Researcher: A phenylalanine, the only one at the site, sits on a helix of our target, a methylmalonyl-CoA epimerase from the Terrabacteria group.

The target sequence: MASILRVDHIAVAVPSIAEARKQFEGLYGAVYLGQNEIVESQYIVAYFQVGEDIFTLLEGTTPESFVTQHVEKRGQGIQHMGVEVDDLDAFLAQLEDGGARVSNYIVREGVRKEALISPRSAFGIILQPIEWLGEMKTMPHAERIVAAGRMDAG

The starting 93-residue minibinder: MSLDEEFEDFVEAVEDLEDSRKARSIIRVLRILMDSGASGSLDSEDDLEELKAFLQNPKKARVYRAYKRVKKGDPDDPALRQELRDAFDDLIQ

Predicted starting complex, target first:
């Protein structure tokens, strides 16, 4: 039986990373770890250490961006929640047997496997199960999340 | 070759992938794009969610944007069609 090992990260869609950053750093005590522009997907992601956990802030760069559309339709807030699993393929099979809708399956060799679970199957949250691979399995968590984000950057 | 015929070739190429879950994931969205072009509608909540998920991955987003440029522009423009093929080839590697 595959299982969730931990919360991997919480992604929050905002109109402006620059503005939200003032609150994250100035009021929440978050530590900024850097950011990347993901050109093809039309968003910027900023990474923050919040205690022992990782938050990301997402800002759309175009009106067509899925992040921009999230903010327009739902307001700023949680866009998705990443969870680390021990075996992604087994975990997804368990969820599909339970009736969940799985989408956007991606394998990045030596980095991670991941997919998205419909919010209708996950309490209204887009759930992103992730299995870290290779040297990423033992890399410090903040470091591997930033590294994976750089591989998506244009 | 028509855009529809080219998408059928894309589906065949994806069906040859070893990773069946990767193949199913890509084929689902190719079918959404083909169907939206035929009907002009993305009314299904499942299809909208699938497209949103698709756009979060940069290689998949490139395919979508290239497709939209073909549909919005001149579908016979060889540069637009070539970018679509390049995006697709990059996705399935």

Modeller: Every structure and outcome here comes from a structural model, so each is plausible but untested by experiment.

Researcher: What does Q56L, in the binder's third helix, do?

Modeller: It is predicted to be harmful, so the start remains the parent. Neither design settles into a reliable position on the target, so contacts cannot say why.

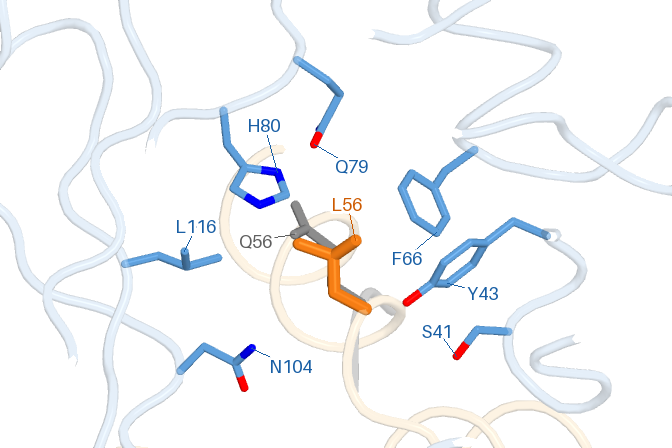
Q56L near target F66, Q79 and L116, with the old side chain gray, the new one orange and target residues blue. Here and below, any dashes link polar atoms that lie close in one sampled model; the text counts only contacts that most of the models share.

Researcher: And N57Y, in the loop after that helix?

Modeller: A predicted gain, and this design becomes the parent. The binder now has a credible placement, with its tyrosine against target I106 and R108. The ring probably covers these strand residues better than a small asparagine can.

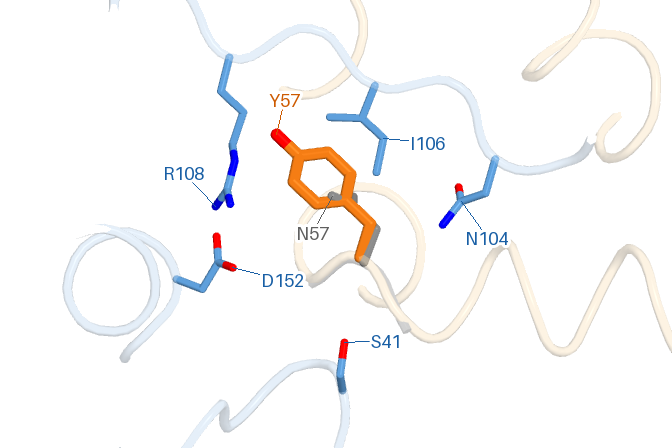
N57Y near target N104, I106 and R108.

Researcher: What about K52Q/A53M, in helix 3?

Modeller: The pair is predicted to be helpful and is kept. Binder Q52 rests on target F66, where lysine has no lasting contact. M53 retains alanine's backbone hydrogen bond to target N104 and reaches S103, L116, S118 and I126, plausibly filling a partly hydrophobic patch. Other contacts shift too, and neither change earns the credit alone.

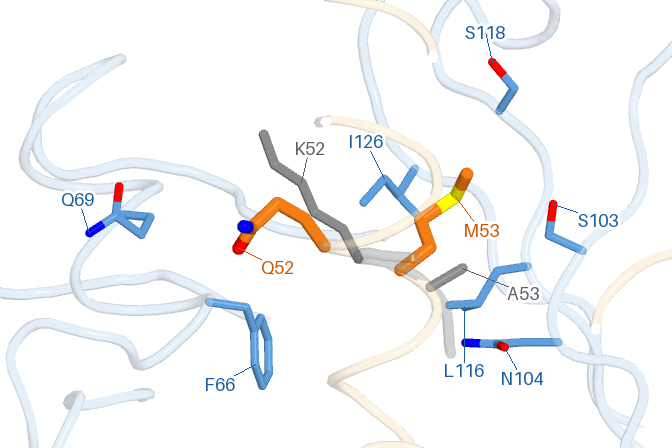
K52Q/A53M with target F66, N104, L116 and I126.

Researcher: How does Y57W/R65Q, in the loop and helix 4, compare?

Modeller: It gives a predicted loss, and the parent stays. Tryptophan touches target I106 and R108, but glutamine gives up arginine's salt bridge to target E40. Binder M53 also leaves target I126, and binder Q56 loses its hydrogen bond to target Q79. Either change could be responsible.

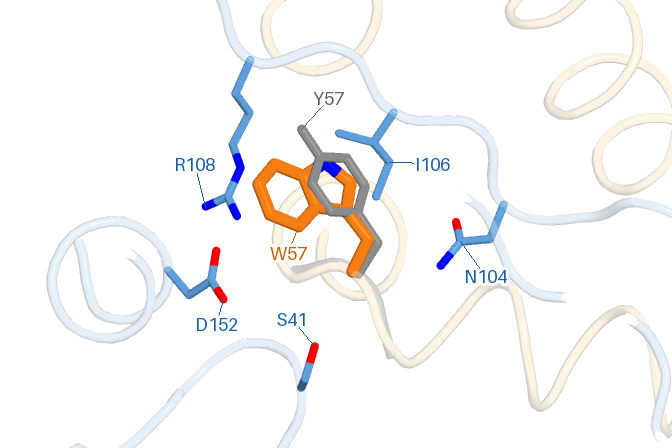
Y57W near target I106 and R108.

Researcher: And Q56M/R65N?

Modeller: A large predicted gain, making this the parent. Methionine trades glutamine's hydrogen bonds to target S41 and Q79 for contact with H80, while staying against F66 and L116. A flexible nonpolar chain may suit that surface. Binder N65 replaces the salt bridge with hydrogen bonds to the side chain and backbone of target E40, and binder Y57 gains one to target E114. The two changes' shares cannot be separated.

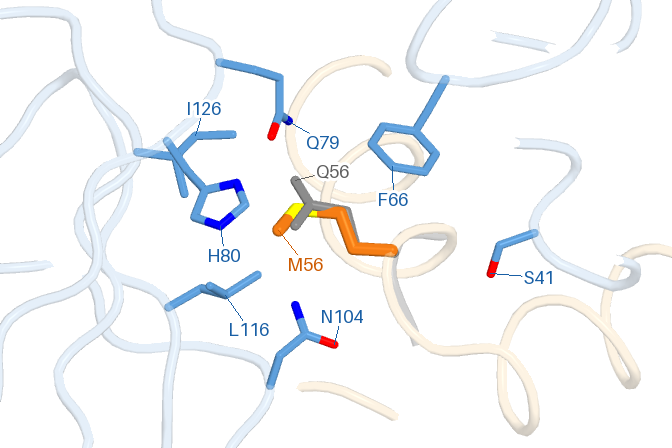
Q56M among target F66, Q79, H80 and L116.

Researcher: What happens with D46E/F54I, in helix 3?

Modeller: It is predicted to be very harmful and is dropped. The longer acid moves its salt bridge from target R120 to R101, while position 54 has little contact either way. In binder helix 2, R21 loses target D89 and Y105. Isoleucine might disturb the binder's own packing, though the contacts do not establish that.

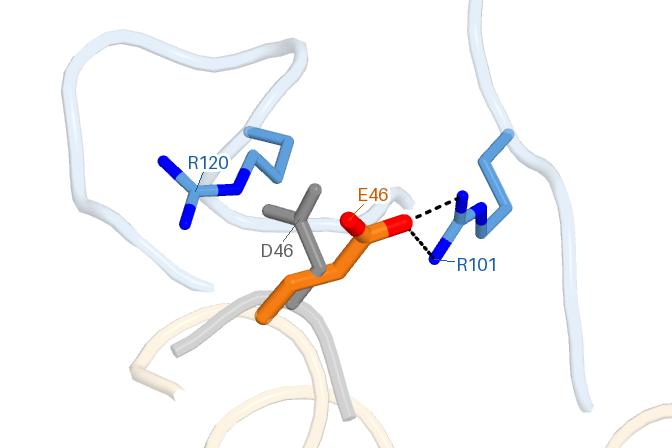
D46E near target R101 and R120, with the old binder laid onto the new pose.

Researcher: R21K/M56W changes helices 2 and 3. How does it fare?

Modeller: The prediction is a loss, so neither is kept. Tryptophan touches more of the target, adding S41, Q79 and I126, but binder M53, L55 and P58 give up contacts, perhaps through crowding. Lysine keeps target Y105 yet loses L92 and arginine's salt bridges to D89 and E96. More contact at one position need not improve the whole.

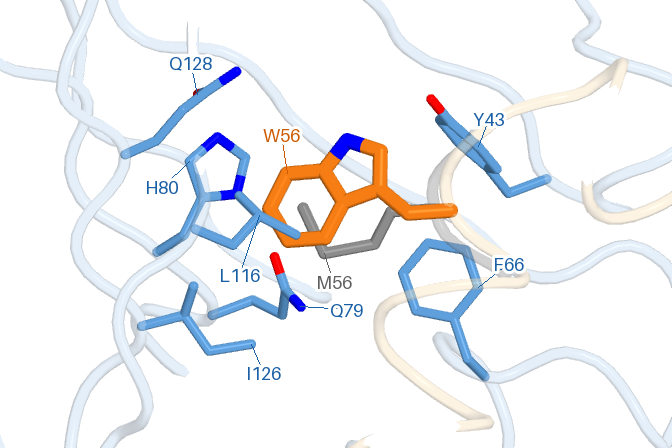
M56W among target F66, Q79, H80, L116 and I126.

Researcher: What about K60R/N65G, in helix 4?

Modeller: That is predicted to be harmless, with no clear gain, so the parent stands. Arginine keeps the hydrogen bond to target N104 and adds packing there and on I106. Glycine loses the bonds to target E40. Either these effects cancel, or those bonds matter little.

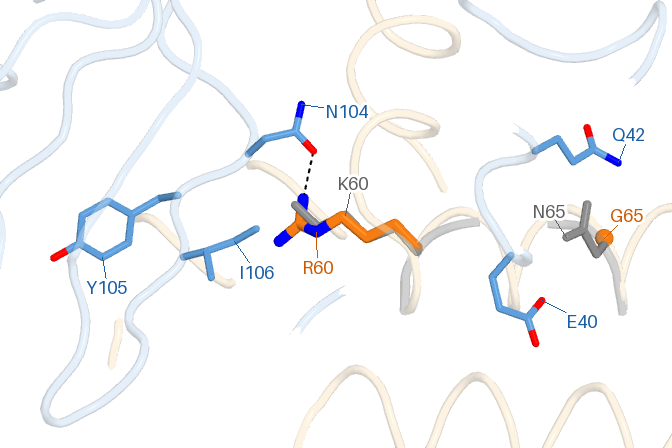
K60R/N65G with target E40, N104 and I106.

Researcher: And R62F/K68G, in the same helix?

Modeller: A large predicted loss rules it out. Phenylalanine lies against target E40 as arginine does, and binder K68 only grazes target E64, so direct contacts explain little. Glycine may weaken the helix, and removing positive charges near target acids may also cost something.

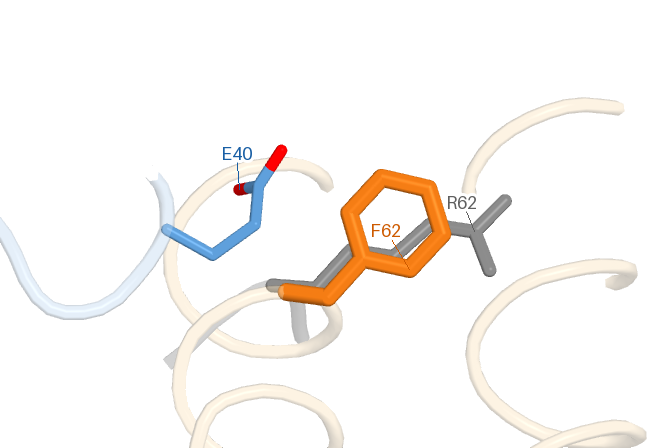
R62F beside target E40.

Researcher: What does R28Q/M56H do, across helices 2 and 3?

Modeller: It is predicted to be harmful and is set aside. Glutamine removes a positive charge close to target R101, which ought to ease repulsion. Histidine bonds to target Q79 but loses H80, and binder R21 loses its salt bridge to target D89. A polar ring may fit less well than methionine, though the pairing leaves that open.

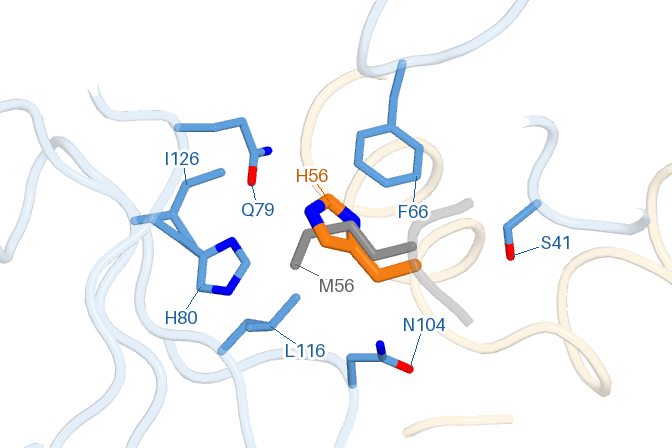
M56H among target F66, Q79, H80 and L116.

Researcher: And F54M/A61K, in helices 3 and 4?

Modeller: This brings a predicted loss, leaving the parent in place. Binder position 54 still only brushes target N104. Lysine bonds to target Q42 but loses alanine's contact with S41. Farther away, binder R21 and R24 lose salt bridges to target D89 and E96 respectively, suggesting that the binder shifts.

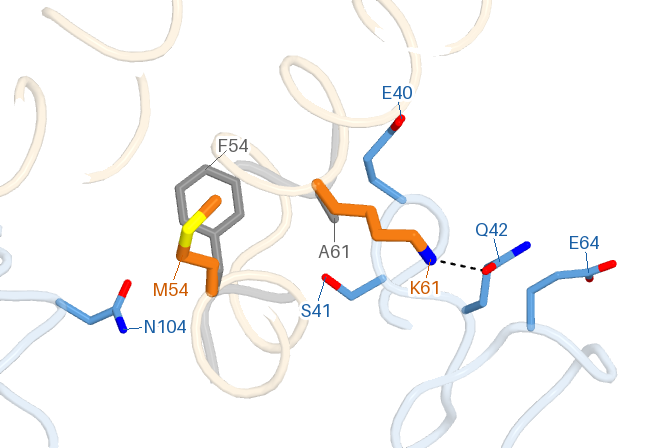
F54M/A61K with target E40, S41, Q42 and N104.

Researcher: How about R28V/N65K?

Modeller: Predicted to be harmful, so it is not carried forward. Valine has no stable target contact, and lysine forms a salt bridge with target E40. Both look sensible by charge, but binder R21, Y57 and A61 lose contacts with target D89, E114 and E40 respectively, which may outweigh the local benefit.

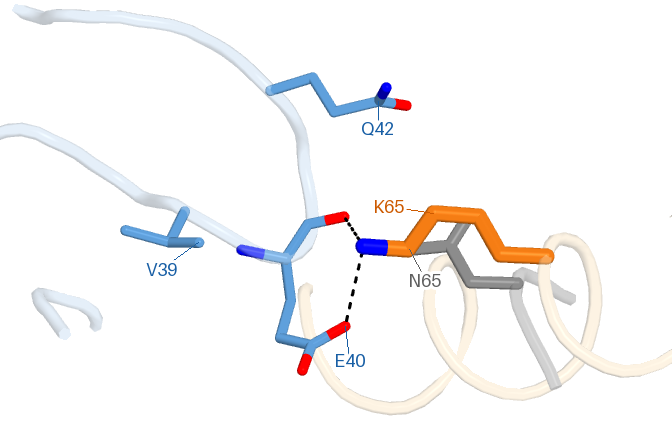
N65K near target V39, E40 and Q42.

Researcher: What of E45W/N65E, in helices 3 and 4?

Modeller: The predicted loss is large, and both are discarded. Tryptophan lies on target R120, giving up glutamate's salt bridge to K73. Binder E65 bonds to target Q42 instead of E40, whose like charge probably repels it.

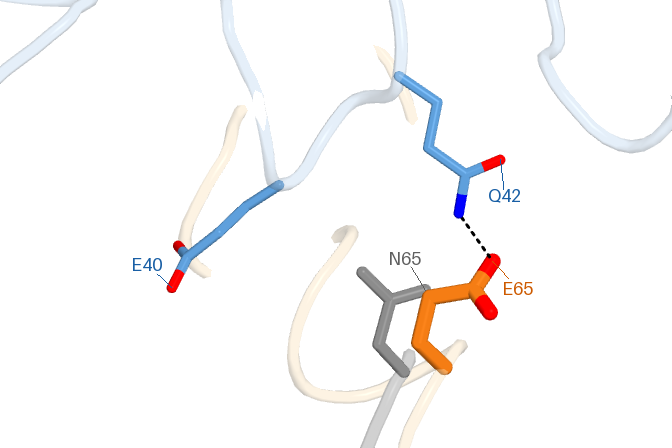
N65E near target E40 and Q42.

Researcher: And E50A/Q52L, in helix 3?

Modeller: It is predicted to be very harmful, and the parent stays. The binder no longer has a dependable placement. In the parent, E50 pairs with target R101 and Q52 rests on target F66. Removing the acid may matter because binder R28 is also close to that target arginine, but neither change is isolated.

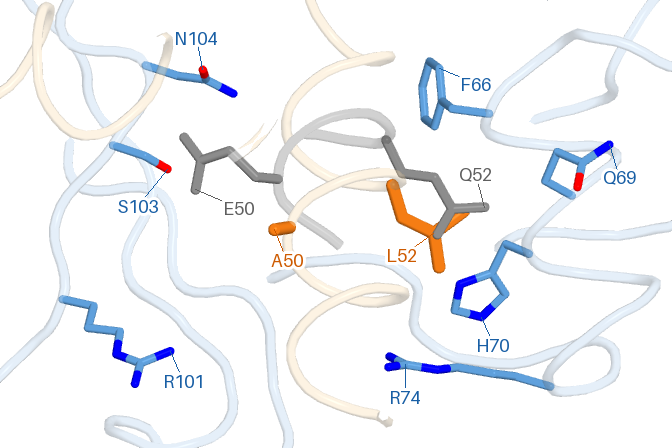
E50A/Q52L with target F66, R101 and S103.

Researcher: What does E45Y do alone?

Modeller: It causes a large predicted loss and is dropped. Tyrosine only skims target R120, and the salt bridge to target K73 disappears. Both designs with an aromatic residue here fare poorly, which suggests that the charge pair matters.

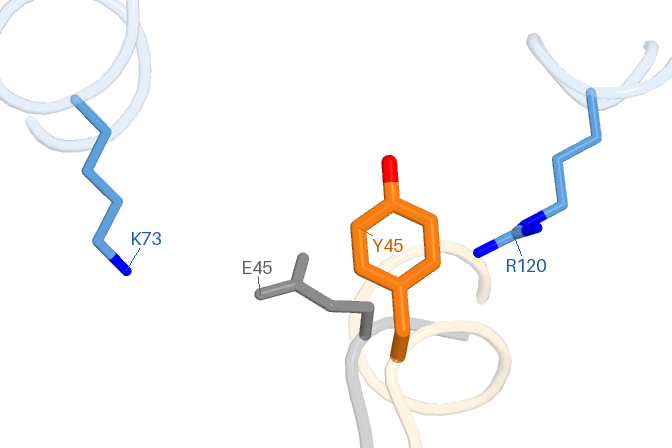
E45Y near target K73 and R120.

Researcher: Which design comes out best overall?

Modeller: The one carrying K52Q/A53M/Q56M/N57Y/R65N, a large predicted gain over the start, with a confidently modelled interface.

Its sequence: MSLDEEFEDFVEAVEDLEDSRKARSIIRVLRILMDSGASGSLDSEDDLEELQMFLMYPKKARVYNAYKRVKKGDPDDPALRQELRDAFDDLIQ

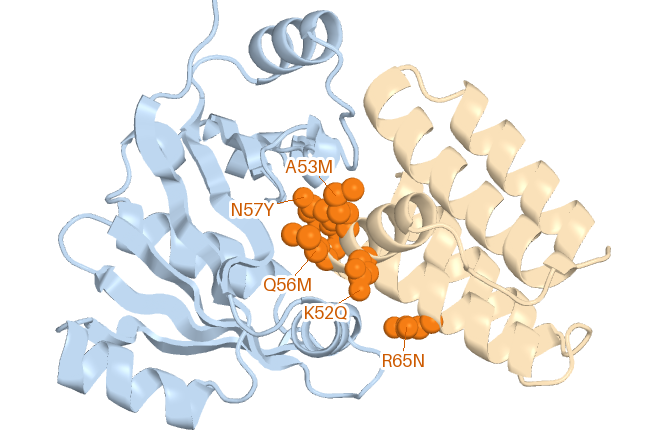
The final complex, with the target pale blue, the binder pale orange and side chains that differ from the start as orange spheres.

Researcher: So what does this target want from a binder?

Modeller: The predictions favor flexible nonpolar side chains in the middle, with binder M53 on target L116 and I126, and binder M56 on target F66, H80 and L116. Beside them, they favor a tyrosine at binder 57, covering target I106 and bonding to E114, and a glutamine at binder 52 against target F66.

Around that center they favor complementary charges. Binder E45, D46 and E50 meet target K73, R120 and R101 respectively, while binder R21 and R24 face the target's acidic patch at D89 and E96. Binder N65 bonds to target E40, although glycine there is tolerated alongside K60R.

They disfavor an aromatic residue at binder 45 and, less certainly, rings at 56, an acid at 65, glycine at 68, or replacing R21 or E50. The evidence is clearest for binder Y57 and E45, which single changes isolate; the rest is inferred from pairs and modelled contacts.